Target, an ABM domain-containing protein from Nitrospiraceae: MIYAVARMTIPFKKLDEAVEILSSVTQRTRVESGCVGCNVYRDVDSKNAVMIEEIWKNEKDLERHLRSDDYQKVLLVAEMASAPPEIRFYTVLRTTGVETVEKARTAGEEEKNT

Starting antibody Fv, numbered sequentially along each chain: VH: EVQLQESGPSLVKPSQTLSLTCSVTGDSITRAFWSWIRKFPGNKLEYMGYILPFGITYYHPSLKSRISITRDTSKNQYYLQLNSVTTEDTATYYCARGSFEYWGQGTSVTVSS VL: DIVLTQSPATLSVTPGDSVSLSCRASQSVEFFLHWYQQKSHESPRLLIKYAKTLESGIPSRFSGSGSGTDFTLSINSVETEDFGMYFCQQFFSRPLTFGGGTKLEIK

This is the structural model for those sequences.
């Protein structure tokens, strides 16, 4: 599983265009084969910052997406940015849920009993 | 204040290679898409291809066997090569930034024996 | 390939008239459509980006509308400097394509 992130700081004058384009791209990306999830986020503390989060089953499906017309639109939005985009790909070895939080809080209770 | 300027021959013989240069000022060619577009007699525009910041290219499928787009980052220039030209390649050639707000003035190329 | 059909091919008007130019796509391009003006012996000039957004420095008498397959460029009260060619261009899908153009000429 691959976790893909693209973070960009977009000049305010272009921000509405950028968000509209990325929203269009994410809607189509969500239905691509191998896409587990695709979302666009805005940073609460940096109103010019936008981030695309994508989750892919494998490298093959991600690479097909990176070659697509839709990812070309992501690169066009990156051209609007005031600085080069921060693009990162993480290989996910394992995924855990809320049980990780519960285990951590239980470990704290064991320390107190000893 | 981004400026693009095309340069190259105005006349090329059939079967030869057309070579054009786009000189860019006011921006770095490593930052954006840099395109070649041509306008045929009769006002038909064709998007030929582009080069990305890291040097990866895209070419129109009809030109893919004959076209090459390259760059020299030290000169802030990018180039068009079109091999095996015919009279049908007679056109005005434009370089443009990929966001489409900046175009060169165009250079007229005639392919004739 | 996405074909863009512009109509009319030629539009003859008197300065002060208001006009609309049509661009129709052979399949949906959503809002990924630009409009350009090109006068004789000049390079294309971006007027409208993403179907409806006016480019900086372009007079407010120009406006764009539409989405999907049907797009319109409107000029409110044509001025003498507006005569020339107008092209639409899609960048929804490669290969990127242009319309055949509309010539705006003085009557």
């Amino acid at each position: 599983m691959i976790y893909a992130v693209a973070r960009m700081t977009i000049p305010f004058k272009k921000l509405d265009e950028a968000v509209e384009i990325l929203s269009s791209v994410t809607q189509r990306t969500r239905v691509e084969s191998g896409c587990v999830g695709c979302n666009v986020y805005r940073d609460v503390d940096s109103k010019n910052a936008v981030m695309i989060e994508e989750i892919w089953k494998n490298e093959k499906d991600l690479e097909r997406h990176l070659r697509s017309d839709d990812y070309q639109k992501v690169l066009l939005v990156a051209e609007m940015a005031s600085a080069p985009p921060e693009i990162r790909f993480y290989t996910v070895l394992r995924t855990t849920g809320v049980e990780t939080v519960e285990k951590a809080r239980t470990a704290g209770e064991e320390e107190k009993n000893t | 204040e981004v400026q693009l300027q095309e340069s190259g021959p105005s006349l090329v013989k059939p079967s030869q290679t057309l070579s054009l240069t786009c000189s860019v000022t006011g921006d770095s060619i490593t930052r954006a898409f840099w395109s070649w577009i041509r306008k045929f007699p009769g006002n038909k525009l064709e998007y030929m291809g582009y080069i990305l910041p890291f040097g990866i290219t895209y070419y129109h499928p009809s030109l893919k066997s004959r076209i090459s787009i390259t760059r020299d980052t030290s000169k802030n220039q990018y180039y068009l090569q079109l091999n095996s030209v015919t009279t049908e390649d007679t056109a005005t050639y434009y370089c443009a930034r990929g966001s489409f707000e900046y175009w060169g003035q165009g250079t007229s190329v005639t392919v004739s024996s | 390939d996405i074909v863009l059909t512009q109509s009319p091919a030629t539009l003859s008007v008197t300065p002060g008239d208001s006009v609309s130019l049509s661009c129709r796509a052979s399949q949906s391009v959503e809002f990924f459509l630009h409009w350009y003006q090109q006068k004789s012996h000049e390079s294309p000039r971006l007027l409208i980006k993403y179907a409806k957004t006016l480019e900086s420095g372009i007079p407010s008498r120009f406006s764009g509308s539409g989405s999907g397959t049907d797009f319109t460029l409107s000029i409110n009260s044509v001025e003498t400097e507006d005569f020339g060619m107008y092209f639409c261009q899609q960048f929804f899908s490669r290969p990127l394509t242009f319309g055949g153009g509309t010539k705006l000429e003085i009557k």

All structures and effects on binding were computed from predictions of the interface, not measured.

## Step 1: CDR-H1 and CDR-L3

Heavy F33Y + light F92Y + light S93G replaced a ring lying against target Q72, L75 and L76, another against R28, and a serine hydrogen-bonded to D69. Predicted affinity decreased. Both tyrosines kept their predecessors' backbone hydrogen bonds, but all those side-chain contacts faded, and no single mutation could be blamed.

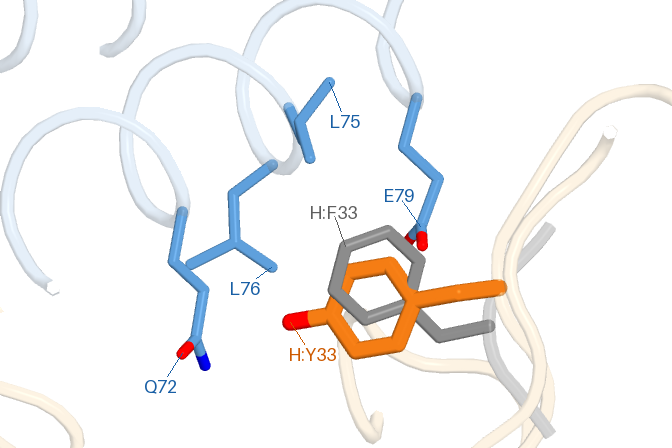
Heavy F33Y near target Q72, L75, L76 and E79, with the old side chain gray, the new one orange and target residues blue. Each close-up shows one of several predicted models, with close polar atoms joined by dashes; the text goes by what most predictions agree on, which may be fewer bonds.

## Step 2: CDR-L1

Light F31L exchanged a ring that rested on target E20, I21 and S24. The result was a large decrease in predicted affinity. Leucine retained only E20, suggesting that this helix face needed a broader hydrophobic side chain.

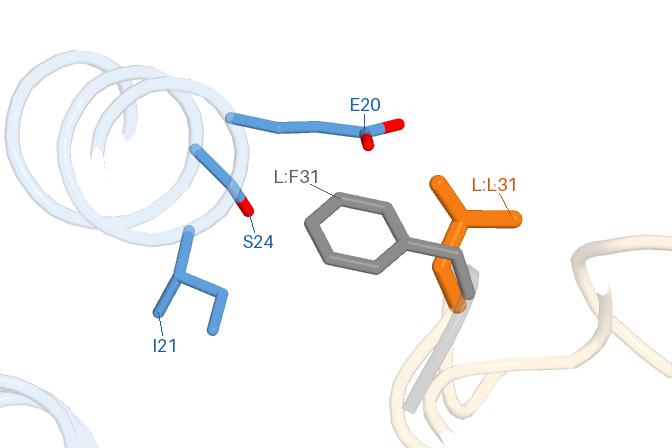
Light F31L with target E20, I21 and S24.

## Step 3: CDR-H1

Heavy F33N put a small amide in place of the ring against target Q72, L75 and L76. Predicted affinity held about level, and the parent sequence stayed. Asparagine left that patch but kept the backbone hydrogen bond to target E79 and added its own, while heavy S99 lost one to E79. The new polar contact may have offset the lost packing.

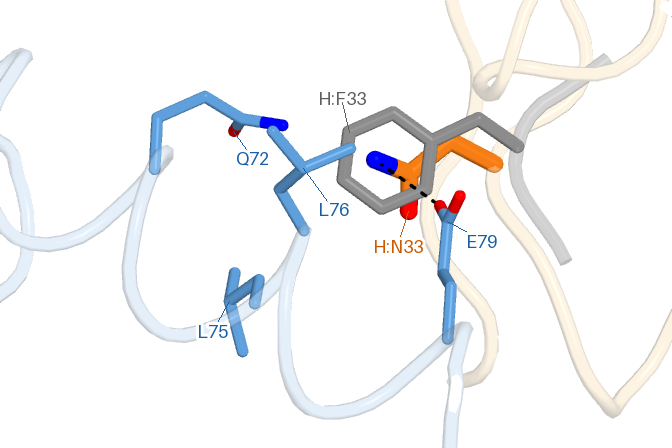
Heavy F33N with target Q72, L75, L76 and E79.

## Step 4: CDR-L1 and CDR-L2

In light E30D + F32L + Y50M, the original glutamate bonded to target S24 and R28, the phenylalanine touched I21, S24 and K73, and the tyrosine touched E17, I21 and M80. Predicted affinity decreased. Aspartate preserved the polar contacts, but leucine held only K73 and methionine lost M80, so reduced packing was the likelier cause.

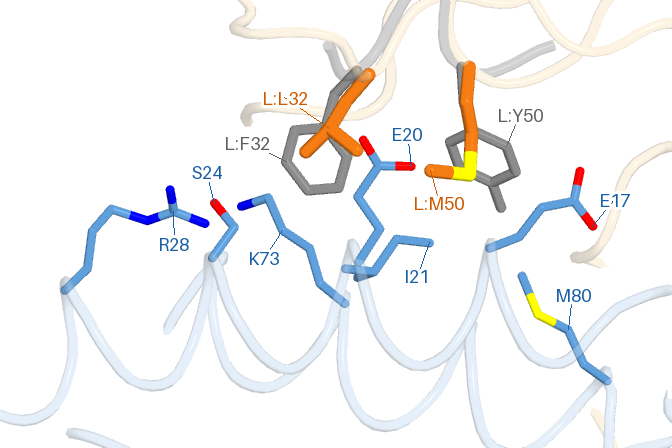
Light Y50M and F32L with target E17, I21, S24, K73 and M80.

## Step 5: CDR-H3 and CDR-L1

Heavy G98K + light F31L + light F32N changed a glycine that grazed target L76 and E79 and the neighboring rings over I21 and S24. Predicted affinity decreased sharply, and the complex could not be modelled reliably. Light F31L had been costly alone, leaving the other mutations' effects unknown.

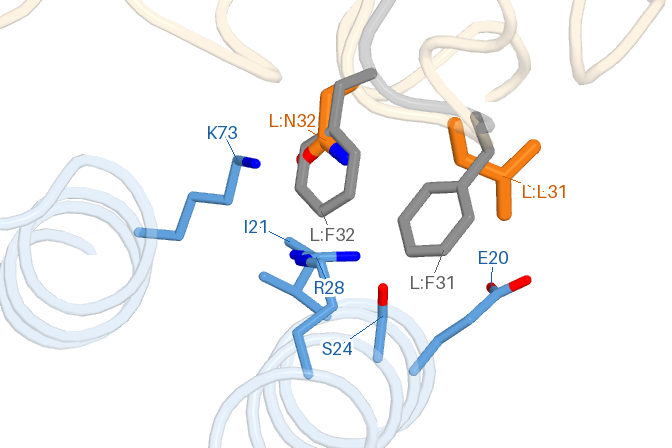
Light F32N and F31L with target E20, I21, S24 and K73.

## Step 6: CDR-L2

Light T53R lengthened a residue that only brushed target E17. Predicted affinity increased, and the mutation entered the parent sequence. Arginine lay along E17 and formed a salt bridge with target E20, its reach and positive charge apparently suiting this acidic stretch of helix.

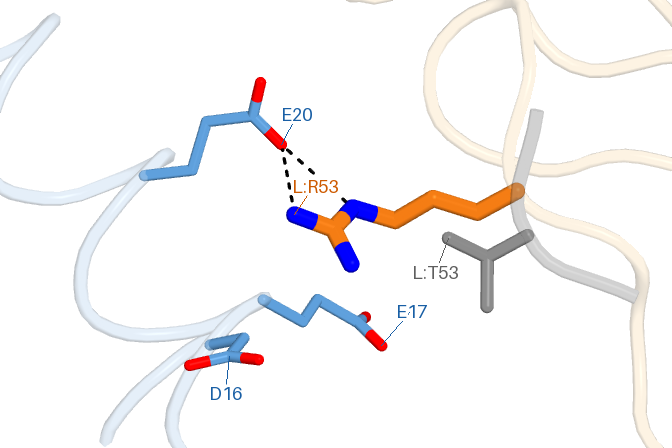
Light T53R with target D16, E17 and E20.

## Step 7: CDR-L2 and CDR-L3

Light Y50K + F91I + R94H replaced a tyrosine against target E17 and I21, a phenylalanine against Q72 and L76, and an arginine bonded to R67, D69 and Q72. A large decrease in predicted affinity followed. No dependable binding geometry emerged, so the loss could not be traced to particular contacts.

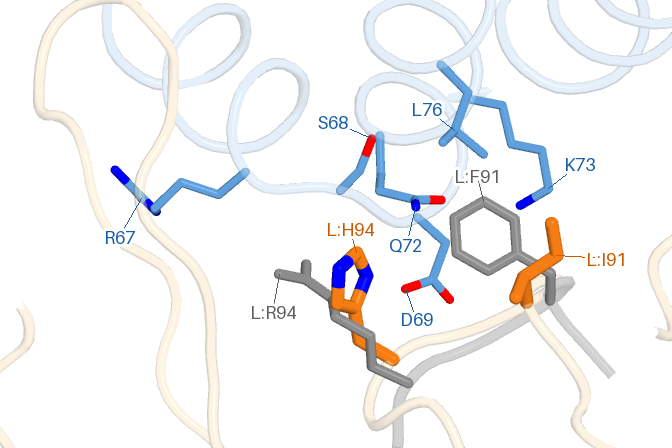
Light R94H and F91I with target R67, D69, Q72 and L76.

## Step 8: CDR-L3

Light S93A removed a hydroxyl that hydrogen-bonded to target D69. Predicted affinity was essentially unchanged, and serine was retained. Alanine hardly reached D69, which suggested that the bond contributed little.

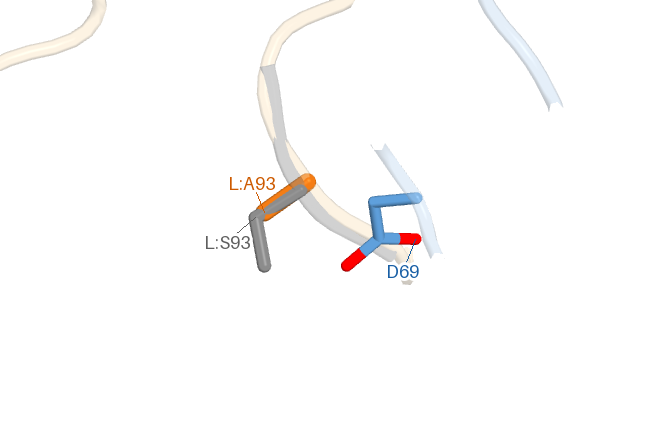
Light S93A with target D69.

## Step 9: CDR-H2, CDR-L1 and CDR-L2

Heavy Y50S + light F31H + light R53H altered the tyrosine hydrogen-bonded to target Q72, the ring over E20, I21 and S24, and the arginine paired with E20. Predicted affinity decreased steeply. Serine lost contact, light H31 only skimmed its patch, and light H53 made a hydrogen bond in place of the salt bridge. Light K52 picked up a salt bridge to target E20, evidently too little to compensate.

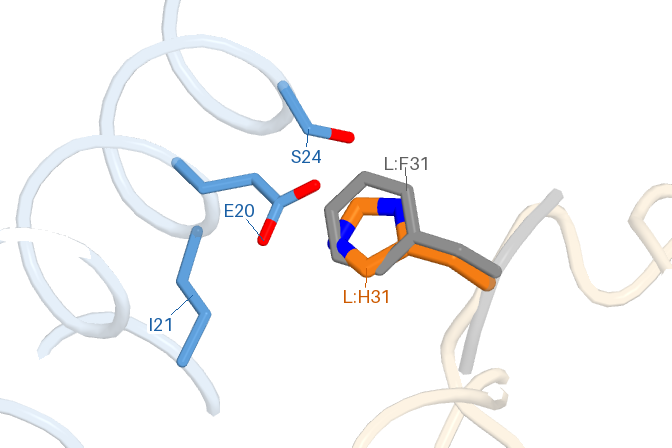
Light F31H with target E20, I21 and S24.

## Step 10: CDR-L1

Light F32E introduced an acid where the ring met target I21, S24 and K73. This brought a large decrease in predicted affinity. Glutamate touched only K73, without a salt bridge, and probably made a poor cover for hydrophobic I21.

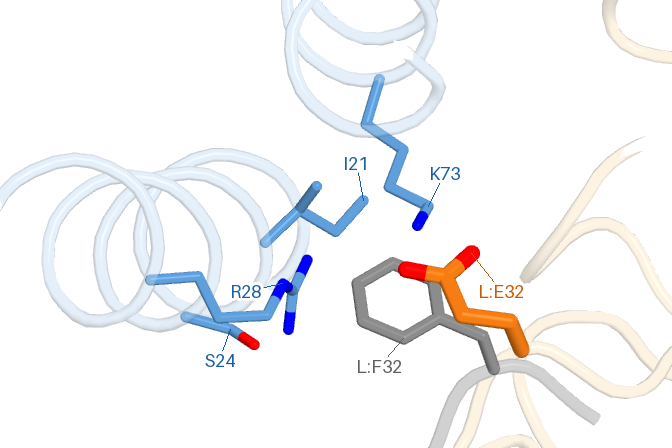
Light F32E with target I21, S24, R28 and K73.

## Step 11: CDR-H1, CDR-H2 and CDR-L2

Heavy R31K + heavy Y50H + light K52I changed an arginine loosely associated with target E79 and the A81–P84 loop, the tyrosine bonded to Q72, and a lysine grazing E20. Predicted affinity barely moved, and none was kept. The replacements made little or no contact, while light Y50 gained a hydrogen bond to target E17. The original residues seemed dispensable in this combination.

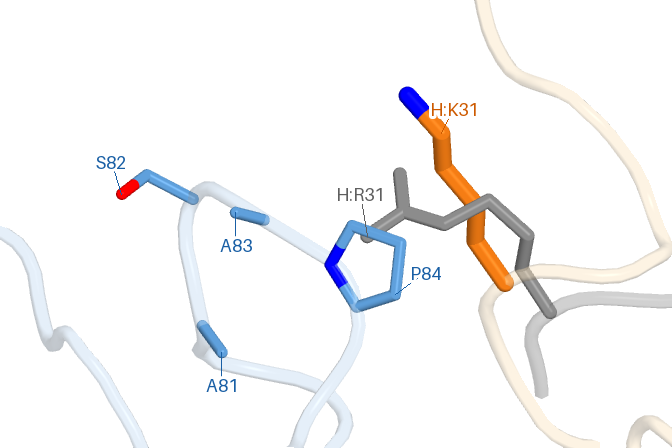
Heavy R31K with target A81, S82, A83 and P84.

## Step 12: CDR-L3

Light F91L shrank a side chain resting against target Q72 and L76. Predicted affinity increased, and leucine joined the parent sequence. It made only a glancing contact with target K73, so direct contacts did not explain the gain. The smaller residue may have let neighboring loops settle better.

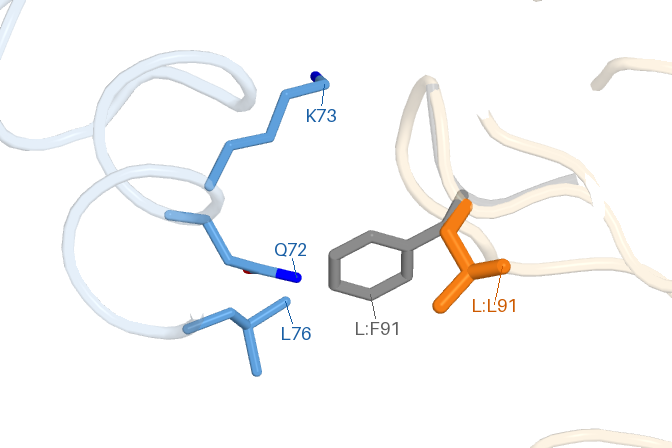
Light F91L with target Q72, K73 and L76.

## Step 13: CDR-H3

Heavy S99A replaced a serine that by then only brushed target E79. There was no appreciable change in predicted affinity, so serine stayed. Alanine sat loosely near target L76 and E79, and the hydroxyl appeared unnecessary.

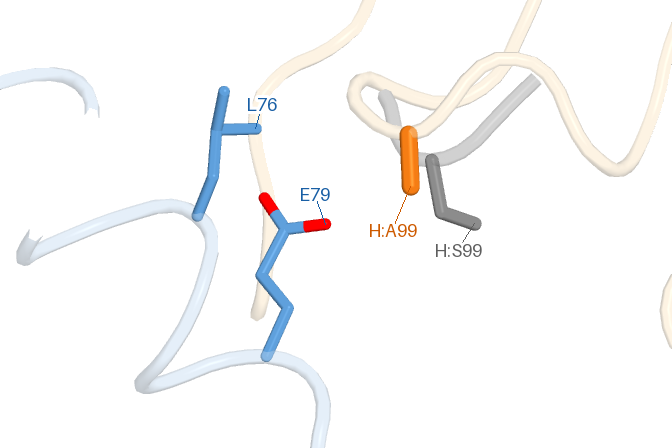
Heavy S99A with target L76 and E79.

## Step 14: CDR-H2

Heavy P53Q changed a proline with no consistent target contact. Predicted affinity remained similar, and the mutation was not kept. Glutamine also stayed clear of the target, which probably explained the tolerance.

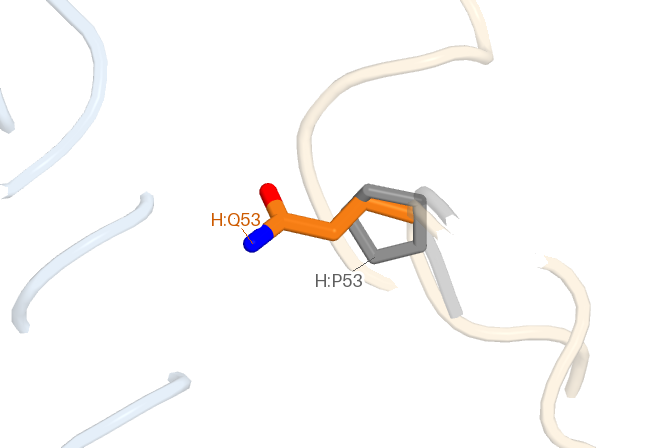
Heavy P53Q, with no target residue close enough to draw.

## Step 15: CDR-H1, CDR-L2 and CDR-L3

Heavy F33Y + light R53Y + light R94L replaced the ring against target Q72, L75, L76 and E79 and the arginines paired with E20 and D69. Predicted affinity decreased markedly. The tyrosines hydrogen-bonded to Q72 and E20 respectively, and leucine kept a backbone bond to D69. However, both arginines' salt bridges and the bond to the target R67 backbone vanished, a plausible source of the loss.

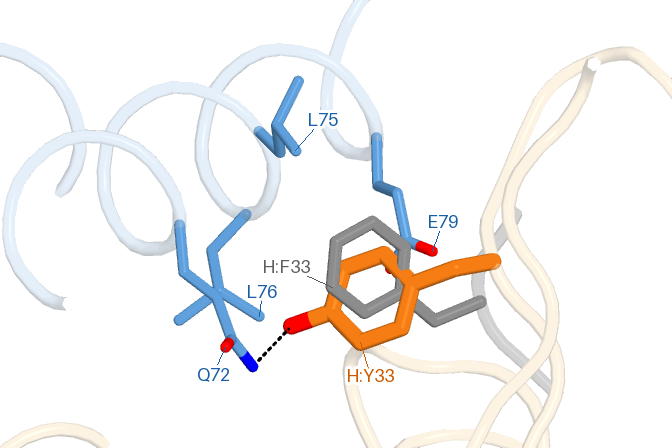
Heavy F33Y with target Q72, L75, L76 and E79.

## Step 16: CDR-H2, CDR-L2 and CDR-L3

Heavy L52D + light E55D + light L96V changed residues without persistent target contacts. Predicted affinity increased, and all were carried forward. The replacements did not engage the target either, but heavy R31 settled against target A83 and P84. Meanwhile, heavy E101 lost its salt bridge to target K14 and sat near the like-charged E79. These mixed shifts suggested an indirect effect, attributable to no single mutation.

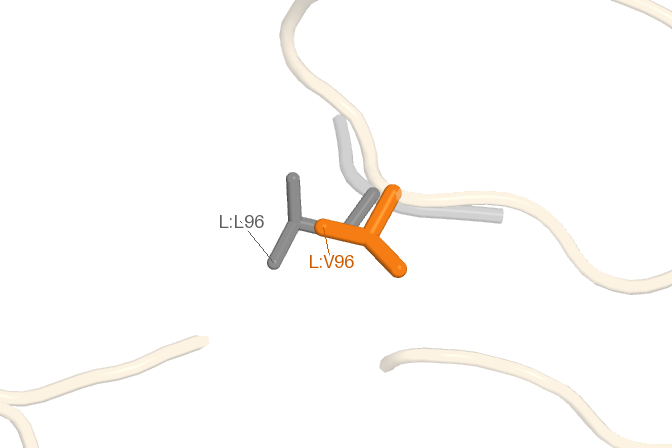
Light L96V, with no target residue close enough to draw.

## Step 17: CDR-H1 and CDR-L1

Heavy F33V + light F31Y + light F32Y altered the ring against target Q72, L75 and L76 and the pair covering I21 and S24. Predicted affinity decreased. Valine kept L76 and the backbone bond to E79, light Y31 disengaged, and light Y32 hydrogen-bonded to S24 and R28. Neither tyrosine covered I21, and the new polar bonds probably failed to replace that packing.

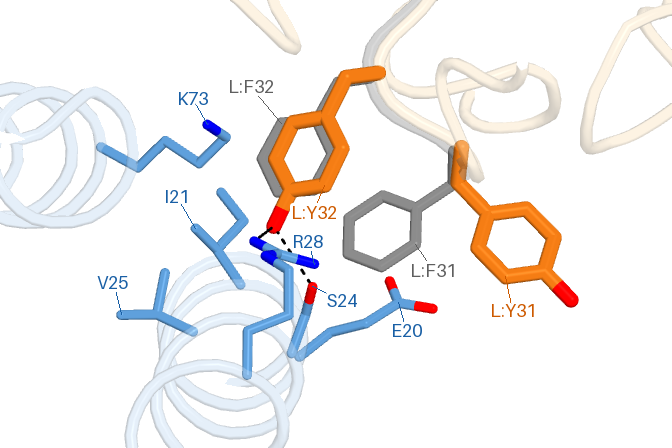
Light F32Y and F31Y with target E20, I21, S24, R28 and K73.

## Step 18: CDR-L3

Light S93N enlarged a serine that now only grazed target D69. Predicted affinity was about the same, and the parent sequence stood. Asparagine leaned against D69 and light F92 gained packing with target K73, but neither seemed to matter much.

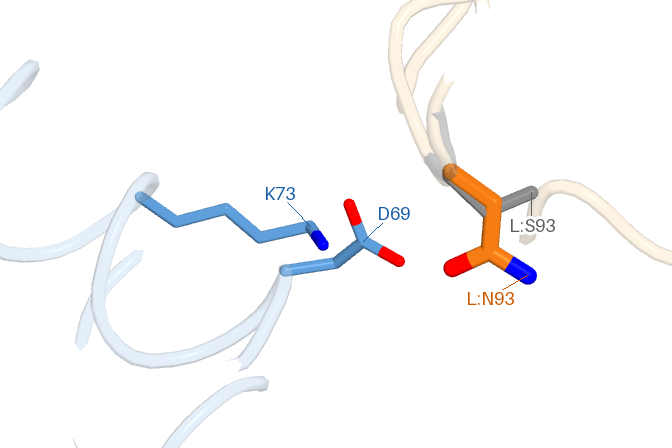
Light S93N with target D69 and K73.

## What the predictions favored

The best design carried heavy L52D + light T53R + light E55D + light F91L + light L96V, with a confidently modelled interface and a large increase in predicted affinity over the start.

Final sequence: VH: EVQLQESGPSLVKPSQTLSLTCSVTGDSITRAFWSWIRKFPGNKLEYMGYIDPFGITYYHPSLKSRISITRDTSKNQYYLQLNSVTTEDTATYYCARGSFEYWGQGTSVTVSS VL: DIVLTQSPATLSVTPGDSVSLSCRASQSVEFFLHWYQQKSHESPRLLIKYAKRLDSGIPSRFSGSGSGTDFTLSINSVETEDFGMYFCQQLFSRPVTFGGGTKLEIK

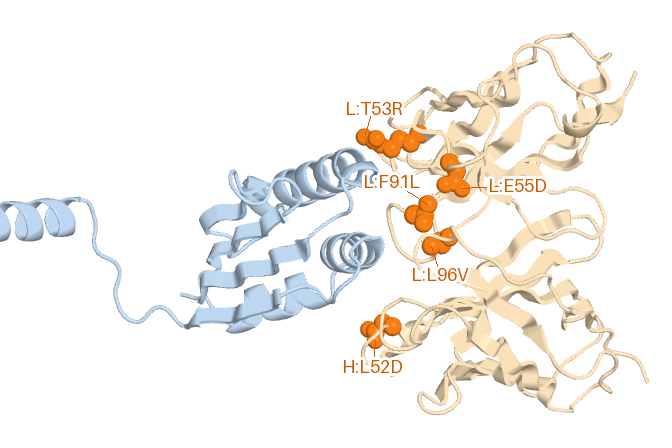
The final complex, with the target pale blue, the binder pale orange and side chains that differ from the start as orange spheres.

The predictions favored phenylalanines at light 31 and 32, covering target I21 and S24. They also favored arginine at light 53, beside light K49 and Y50, facing acidic E17 and E20. Light R94 anchored target R67, D69 and Q72, although it was only changed alongside other residues. Light E30 paired with target R28, light F92 lay against R28 and bonded to K73, and heavy R97 paired with E79.

Leucine was preferred to phenylalanine at light 91. Heavy 33 accepted phenylalanine or asparagine, each with a backbone bond to target E79, and light 93, heavy 53 and heavy 99 tolerated the single mutations tried. The changes to avoid, as modelled, were smaller or more polar side chains over target I21, and combinations that removed the positive charges facing E20 and D69.